Edits to an antibody Fv against an XRE family transcriptional regulator

The target is an XRE family transcriptional regulator from Alphaproteobacteria, possibly a single domain of it: MTIILDTKAVPIGSGNLAQNNNAENSDTQLKAWIVSHIARSMESRGLSQTKAAEIMGLKQPDLSAVLNGKFSGYSAERLARCLSALGNEVKLVVTGAEGSQDSFALGAF

The starting Fv, with its heavy chain (HC) and light chain (LC) each numbered sequentially: VH: QVQLVQSGAEVKKPGASVKVSCKASGYNFTKSLIHWVRQAPGQGLEWIGEFLLMSSLTNYNEKFKSKATMTVDTSTNTAYMELSSLRSEDTAVYYCASFVFEDDDTRFYYWGQGTLVTVSS VL: DIQMTQSPSSLSASVGDRVTITCSASSSVSVLYWYQQKPGKAPKLLIYDTTKLESGVPSRFSGSGSGTDYTFTISSLQPEDIATYYCQQKNIFPYTFGQGTKVEIK

Structure prediction before any mutation:
């Protein structure tokens, strides 16, 4: 499963958290988007919170909190590496103005 | 015991709307991912979309983005799907299905019994 | 959208036979589900994450594969296994299903 974090695009999909002002701006939106992918990966692989937390290197109550929107204490990088630990290929992609691309794979911690 | 009980069959005319309900019991509804799937008579299955209750995020199959609207009511543990501008090709059985994010490995997926929506003149 | 193509579309076999159904994806996926559906009933999940058996599902059911080619097997067909079987990729939106394989007893 390959998931790409594209630096040219704000990840605003059909899962948009629009108009919820619990948190401001693009940092919170990025983290929420990554957490939605964590949840989808858990569902796709049939993982309980306990099993997923073990794979991600988290305590289960911490994963539960993250899934419920309490992720302000986590960087987007850390959440993305948690997603990578679940067996996803997570990459940062930079597309040049001329259309060339370069990428960096985010591995699990 | 986990149950997903859907609303009864509906007969609608073209251009009308219908709202299908899916009431959950026996698990923590707010820690779930709800899918909607349809099946036209004698045909295969189509994925409509998903609603992640924990974050209120939705993802729609592009084919259904202007047709279907998914909502939830956590006070009644009920998921809804509204279909607008109905056409005869929307005649199908509509299913809800739930994945639960609890530490109970015995409950992965549960399906509702289906709701037949018939669109005819 | 990723097209999922099942083969065969239908089959007829005797009780005790080994039954194999294939599911081919139009591009690479990594997560496959297999469902059983009996007439008038909702689909029932048998296999998740390509190879894992859902709780309460008999061990005669199994799944394998990777990339674009996936296989579902019933090691010894039983009378209660008469149904239509669907694959579904749950990797890339939209989560597409195969067209189904109808399994009958001779």
């Amino acid at each position: 499963m390959t998931i790409i974090l594209d630096t040219k695009a704000v990840p605003i999909g059909s899962g948009n958290l629009a108009q919820n002002n619990n948190a401001e701006n693009s940092d919170t939106q990025l983290k929420a988007w990554i957490v939605s992918h964590i949840a989808r990966s858990m569902e796709s692989r049939g993982l309980s919170q306990t099993k997923a937390a073990e794979i991600m290197g988290l305590k289960q109550p911490d994963l539960s909190a993250v899934l419920n929107g309490k992720f302000s204490g986590y960087s987007a990088e850390r959440l993305a590496r948690c997603l990578s630990a679940l067996g996803n290929e997570v990459k940062l992609v930079v597309t040049g103005a001329e259309g060339s691309q370069d990428s960096f794979a985010l591995g699990a911690f | 015991q986990v149950q997903l009980v859907q609303s009864g069959a509906e007969v609608k005319k073209p251009g009308a709307s219908v709202k299908v309900s899916c009431k959950a019991s026996g698990y923590n509804f707010t820690k779930s991912l709800i899918h909607w799937v349809r099946q036209a008579p004698g045909q295969g299955l189509e994925w409509i979309g998903e609603f992640l209750l924990m974050s209120s995020l939705t993802n729609y199959n592009e084919k259904f983005k202007s047709k279907a609207t998914m909502t939830v009511d956590t006070s009644t543990n009920t998921a809804y799907m509204e279909l607008s501008s109905l056409r005869s090709e929307d005649t199908a059985v509509y299913y809800c299905a739930s994945f639960v994010f609890e530490d109970d490995d015995t409950r992965f997926y549960y399906w509702g019994q289906g709701t037949l929506v018939t669109v005819s003149s | 959208d990723i097209q999922m193509t099942q083969s065969p579309s239908s089959l007829s076999a005797s009780v005790g036979d080994r039954v194999t159904i294939t599911c081919s994806a139009s591009s690479s996926v990594s997560v496959l589900y297999w469902y059983q559906q009996k007439p008038g009933k909702a689909p029932k999940l048998l296999i998740y994450d390509t190879t894992k058996l859902e709780s309460g599902v008999p061990s005669r059911f199994s799944g394998s594969g990777s990339g674009t080619d996936y296989t579902f097997t019933i090691s010894s067909l039983q009378p209660e296994d008469i149904a239509t079987y669907y694959c579904q990729q749950k990797n890339i939106f939209p989560y597409t299903f195969g067209q189904g394989t109808k399994v009958e007893i001779k």

All structures and outcomes here are computed predictions, untested by experiment.

The first mutant combines HC L52S with LC Y33H. HC L52, in CDR-H2, rests on target S36 and A39, while LC Y33, in CDR-L1, hydrogen-bonds to the backbone of target E43 and S44. Carrying both edits, the binder is predicted to attach about as firmly. The serine finds no steady partner, the histidine keeps only the bond to S44, and the pose shifts. New contacts elsewhere may offset the losses. The starting design remains the baseline.

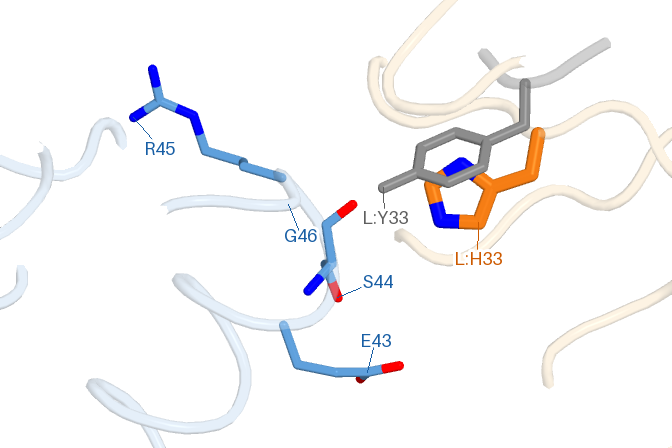
LC Y33H beside target E43, S44, R45 and G46, with the old side chain gray, the new one orange and the target blue. Each close-up shows one of several predicted models, with close polar atoms joined by dashes; only those that persist from model to model count as bonds in the text.

HC S55I replaces a CDR-H2 serine that has no steady contact with the target. The edit is predicted to enhance affinity. Isoleucine packs against target S36 and N68, and HC D103 gains a backbone hydrogen bond with target T50. The larger, nonpolar side chain probably covers surface that serine leaves unused. This mutant becomes the baseline.

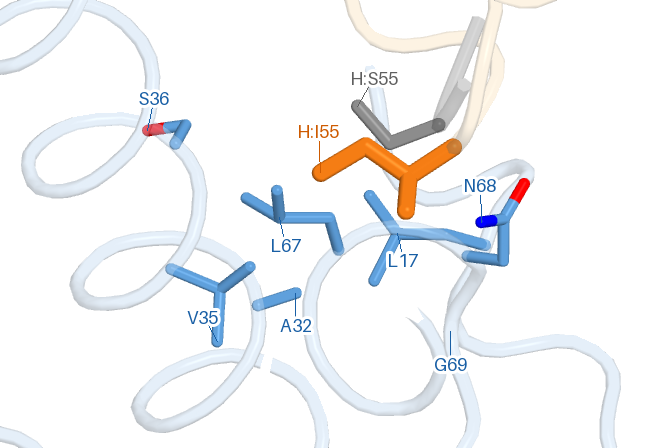
HC S55I with target A32, V35, S36, L67 and N68.

HC I55T comes together with HC D103P. The isoleucine lies against target S36 and N68, and the CDR-H3 aspartate bonds to target T50 through its backbone and also to Q60. This variant is expected to bind about as well. Threonine only grazes target A32 and S36, while proline forms backbone bonds with Q49 and T50 and gives up Q60. A stiffer loop might compensate for lighter packing, but the effects cannot be separated. Neither edit is kept.

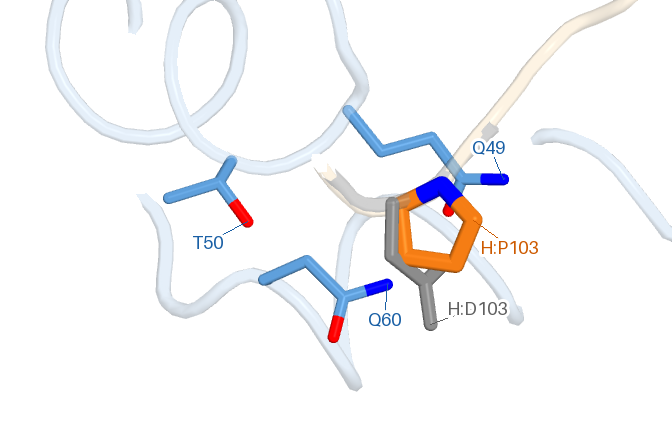
HC D103P with target Q49, T50 and Q60.

HC M54Q alters a CDR-H2 methionine lying against target L67 and N68. Swapping in glutamine is predicted to leave an equally good binder. It touches the same two residues, which suggests that this site has no special need for a hydrophobic side chain. The baseline is unchanged.

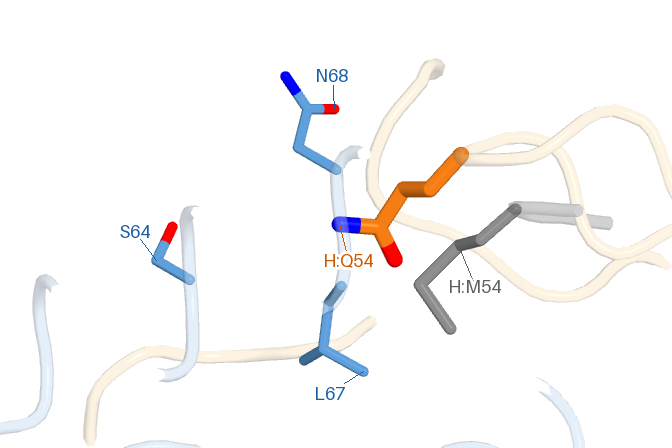
HC M54Q with target S64, L67 and N68.

HC F101L removes a CDR-H3 ring that packs on target A39 and M42, at a residue whose backbone bonds to target Q49. Under this edit, predicted affinity moves downward. Leucine keeps M42 and meets S48 and Q49 but leaves A39. The pose shifts, and HC E102 and D103 lose backbone bonds to target Q49 and T50. The ring's shape probably helps seat the loop, and the baseline retains it.

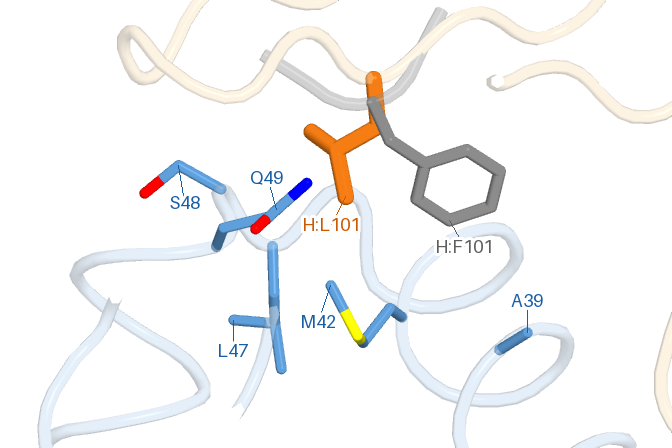
HC F101L with target A39, M42, S48 and Q49.

HC L33S changes a CDR-H1 leucine that packs against target E43. With serine there, the binder is expected to attach less firmly. The hydroxyl hydrogen-bonds to E43, but HC L52 loses its contact with target A39. A small polar group, which water can satisfy just as well, seems a poor exchange for the leucine's bulk. The edit is dropped.

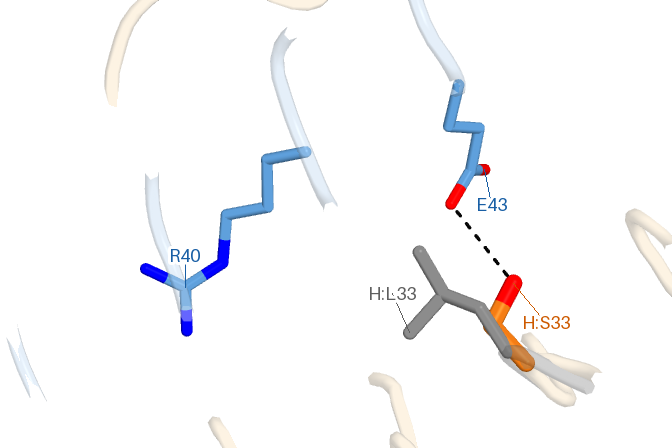
HC L33S with target R40 and E43.

The next mutant pairs HC H35I with HC M54N. The CDR-H1 histidine packs on target E43 and hydrogen-bonds to it, and the methionine contacts target L67 and N68. The pair is predicted to reduce affinity. Isoleucine scarcely reaches E43, asparagine bonds to the backbone of L67, and CDR-H3 loses backbone bonds to target Q49 and T50. Depriving a carboxylate of a polar partner is a plausible cause, though neither edit is tested alone. The baseline stands.

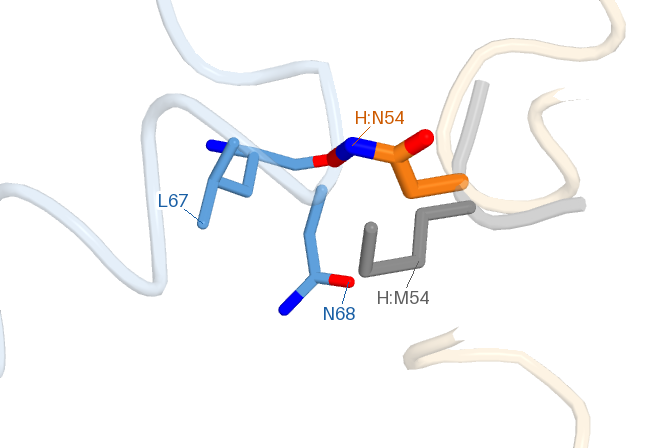
HC M54N with target L67 and N68.

HC L52F and HC F101Y enlarge two residues that share target A39, with the leucine also touching S36 and the phenylalanine M42. This variant is predicted to bind far worse. No reliable pose emerges, so its contacts cannot be read. Crowding around A39 is one possibility. Both edits are discarded.

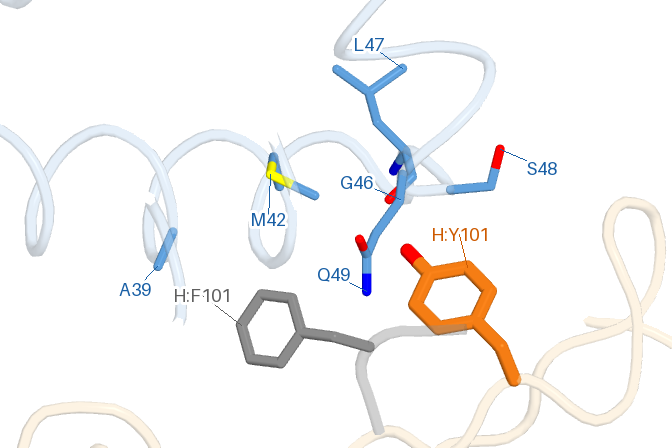
HC F101Y, laid onto the baseline's pose, with target A39, M42 and Q49.

LC K90L replaces the CDR-L3 lysine that forms a salt bridge with target E43. Swapping in leucine is expected to leave a weaker binder. It hardly touches E43, and the hydrogen bond from HC Y109 to that glutamate also disappears. Because HC E50 places another negative charge close to E43, a positive charge here is likely to be especially useful. Lysine stays in the baseline.

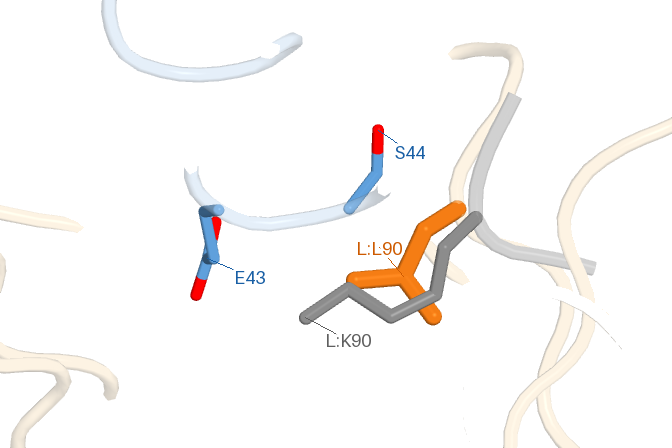
LC K90L with target E43 and S44.

HC F101W enlarges the ring that sits on target A39 and M42. Under this edit, modelled affinity falls. Tryptophan keeps both contacts and adds target Q49 and L67, yet its own backbone bond to Q49 is lost, along with those from HC E102 and D103 to Q49 and T50. Since leucine also falls short, the site appears to select for fit more than for size. The edit is not kept.

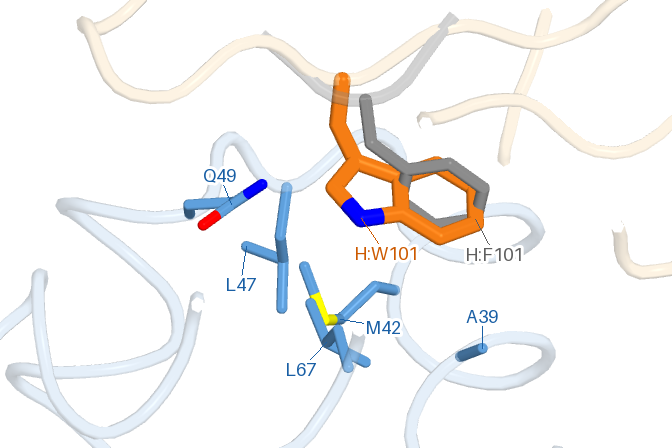
HC F101W with target A39, M42, Q49 and L67.

HC E50P removes a CDR-H2 glutamate that forms a salt bridge with target R40 but lies near the like-charged target E43. Carrying proline, the binder is predicted to attach with about equal firmness. Proline makes no steady contact, the pose shifts, and CDR-H3 rearranges its bonds to target Q49 and T50. Lost attraction and relieved repulsion may roughly cancel. The baseline is unchanged.

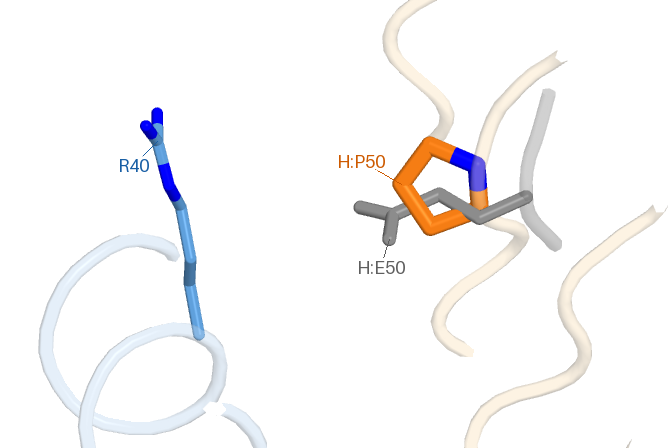
HC E50P with target R40.

HC L57Y is combined with LC K90R. The CDR-H2 leucine touches target L17, and the lysine pairs with target E43. Together the edits are predicted to enhance affinity. In a shifted pose, tyrosine lies against target A32, W33 and S36, while arginine preserves the salt bridge. The broad ring on the helix is an attractive explanation, but arginine may contribute too. Both edits enter the baseline.

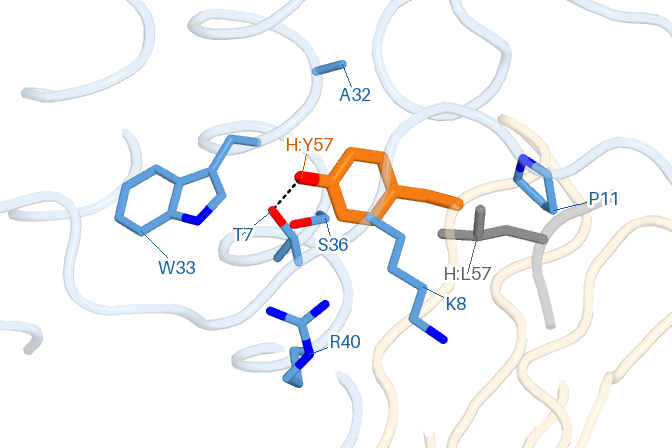
HC L57Y with target A32, W33, S36 and R40.

HC L52F, now alone, replaces the leucine on target S36 and A39. The variant is expected to bind far worse. Phenylalanine touches the same residues, but HC E102 and D103 lose their backbone bonds to target Q49 and T50, and D103 loses Q60. The ring may be too bulky for this close approach to the helix, disturbing CDR-H3 indirectly. The baseline keeps leucine.

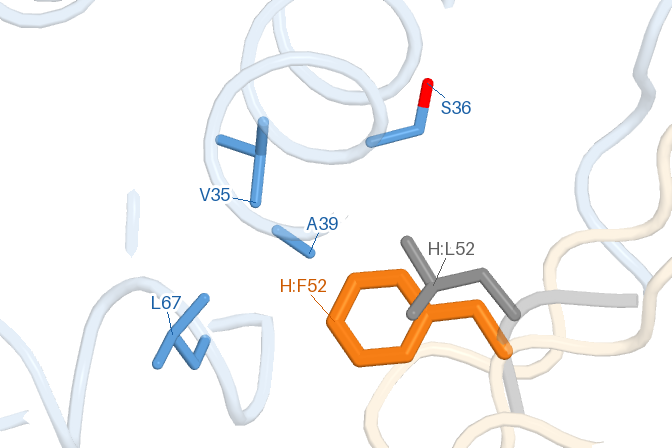
HC L52F with target V35, S36, A39 and L67.

HC F99M changes a CDR-H3 phenylalanine that packs against target E43. Swapping in methionine is predicted to leave a much weaker binder. It still touches E43, but the loop's backbone bonds to target Q49 and T50 are lost. A rigid ring may brace CDR-H3 better than a flexible chain, although the contacts do not explain so large a drop. The edit is set aside.

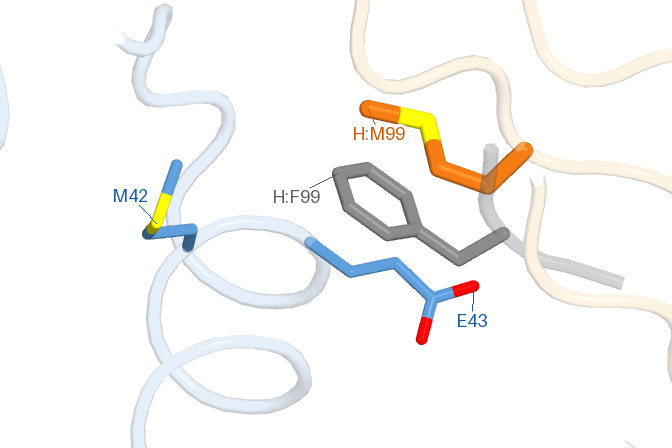
HC F99M with target M42 and E43.

HC M54G removes the side chain that now rests on target L67. Under this edit, predicted affinity moves upward. Glycine only brushes target L67, N68 and G69. Elsewhere, HC F99 gains target M42 and HC F108 gains G46, while HC L33 and I55 lose contact with E43 and N68, respectively. The contacts give no clear reason; less bulk or a freer backbone may let the loops settle, which would fit the similarly sized glutamine making no difference. This mutant becomes the baseline.

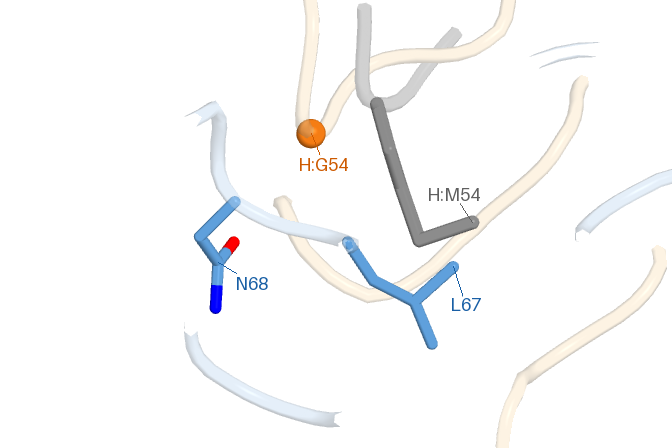
HC M54G with target L67 and N68.

HC L52F and HC F99M are then made together. The leucine contacts target S36 and A39, and the phenylalanine M42 and E43. Carrying both, the binder is expected to attach far less firmly. The new ring lies on A39 and L67, methionine keeps only E43, and HC E102 loses its backbone bond to target Q49. This agrees with each edit's effect alone, and glycine at HC 54 does not rescue the pair. Neither is kept.

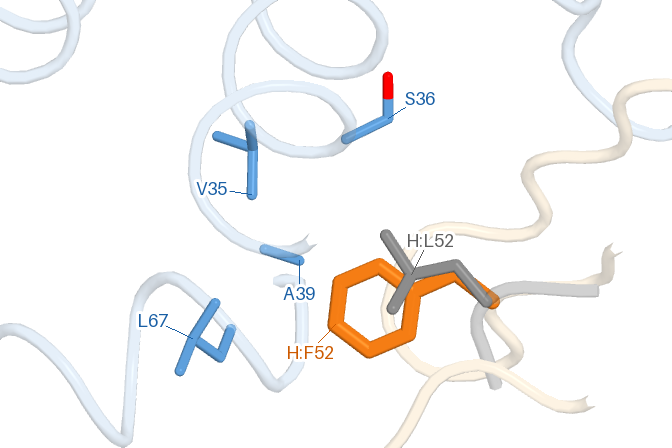
HC L52F with target V35, S36, A39 and L67.

The best design overall carries HC M54G, HC S55I, HC L57Y and LC K90R. It is predicted to bind far better than the start, with moderate confidence in its modelled interface.

Its sequence is: VH: QVQLVQSGAEVKKPGASVKVSCKASGYNFTKSLIHWVRQAPGQGLEWIGEFLLGISYTNYNEKFKSKATMTVDTSTNTAYMELSSLRSEDTAVYYCASFVFEDDDTRFYYWGQGTLVTVSS VL: DIQMTQSPSSLSASVGDRVTITCSASSSVSVLYWYQQKPGKAPKLLIYDTTKLESGVPSRFSGSGSGTDYTFTISSLQPEDIATYYCQQRNIFPYTFGQGTKVEIK

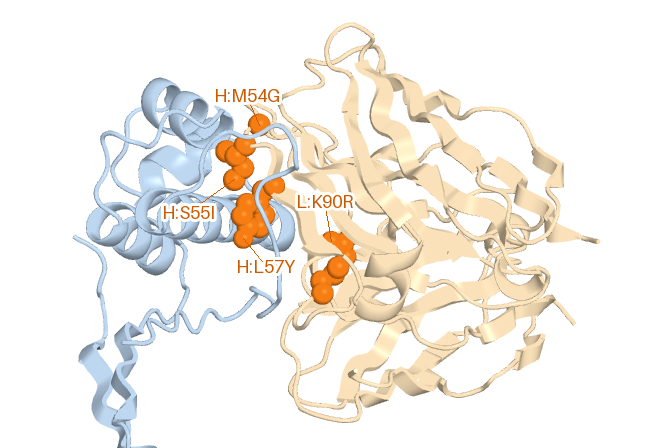
The final complex, with the target pale blue, the binder pale orange and side chains that differ from the start as orange spheres.

The predictions favor a binder that fits closely along the target helix from A32 to S44. Around A32, W33, V35 and S36, they favor isoleucine at HC 55 and tyrosine at HC 57, though the tyrosine is only tested alongside LC K90R. Near target L67, glycine at HC 54 does best. Target A39 and M42 suit phenylalanine at HC 101, and M42 and E43 suit another at HC 99. These rings probably also position the CDR-H3 backbone against target Q49 and T50, a pairing disrupted in many weaker mutants, though also altered in a neutral one. Target E43 is best served by a positive charge at LC 90, with leucine at HC 33 and, less certainly, histidine at HC 35. The salt bridge from HC E50 to target R40 appears dispensable.

The predictions argue against phenylalanine at HC 52, methionine at HC 99, leucine or tryptophan at HC 101, serine at HC 33 and loss of the charge at LC 90. On this surface, extra contacts from one side chain appear to help only when the neighboring loops still fit.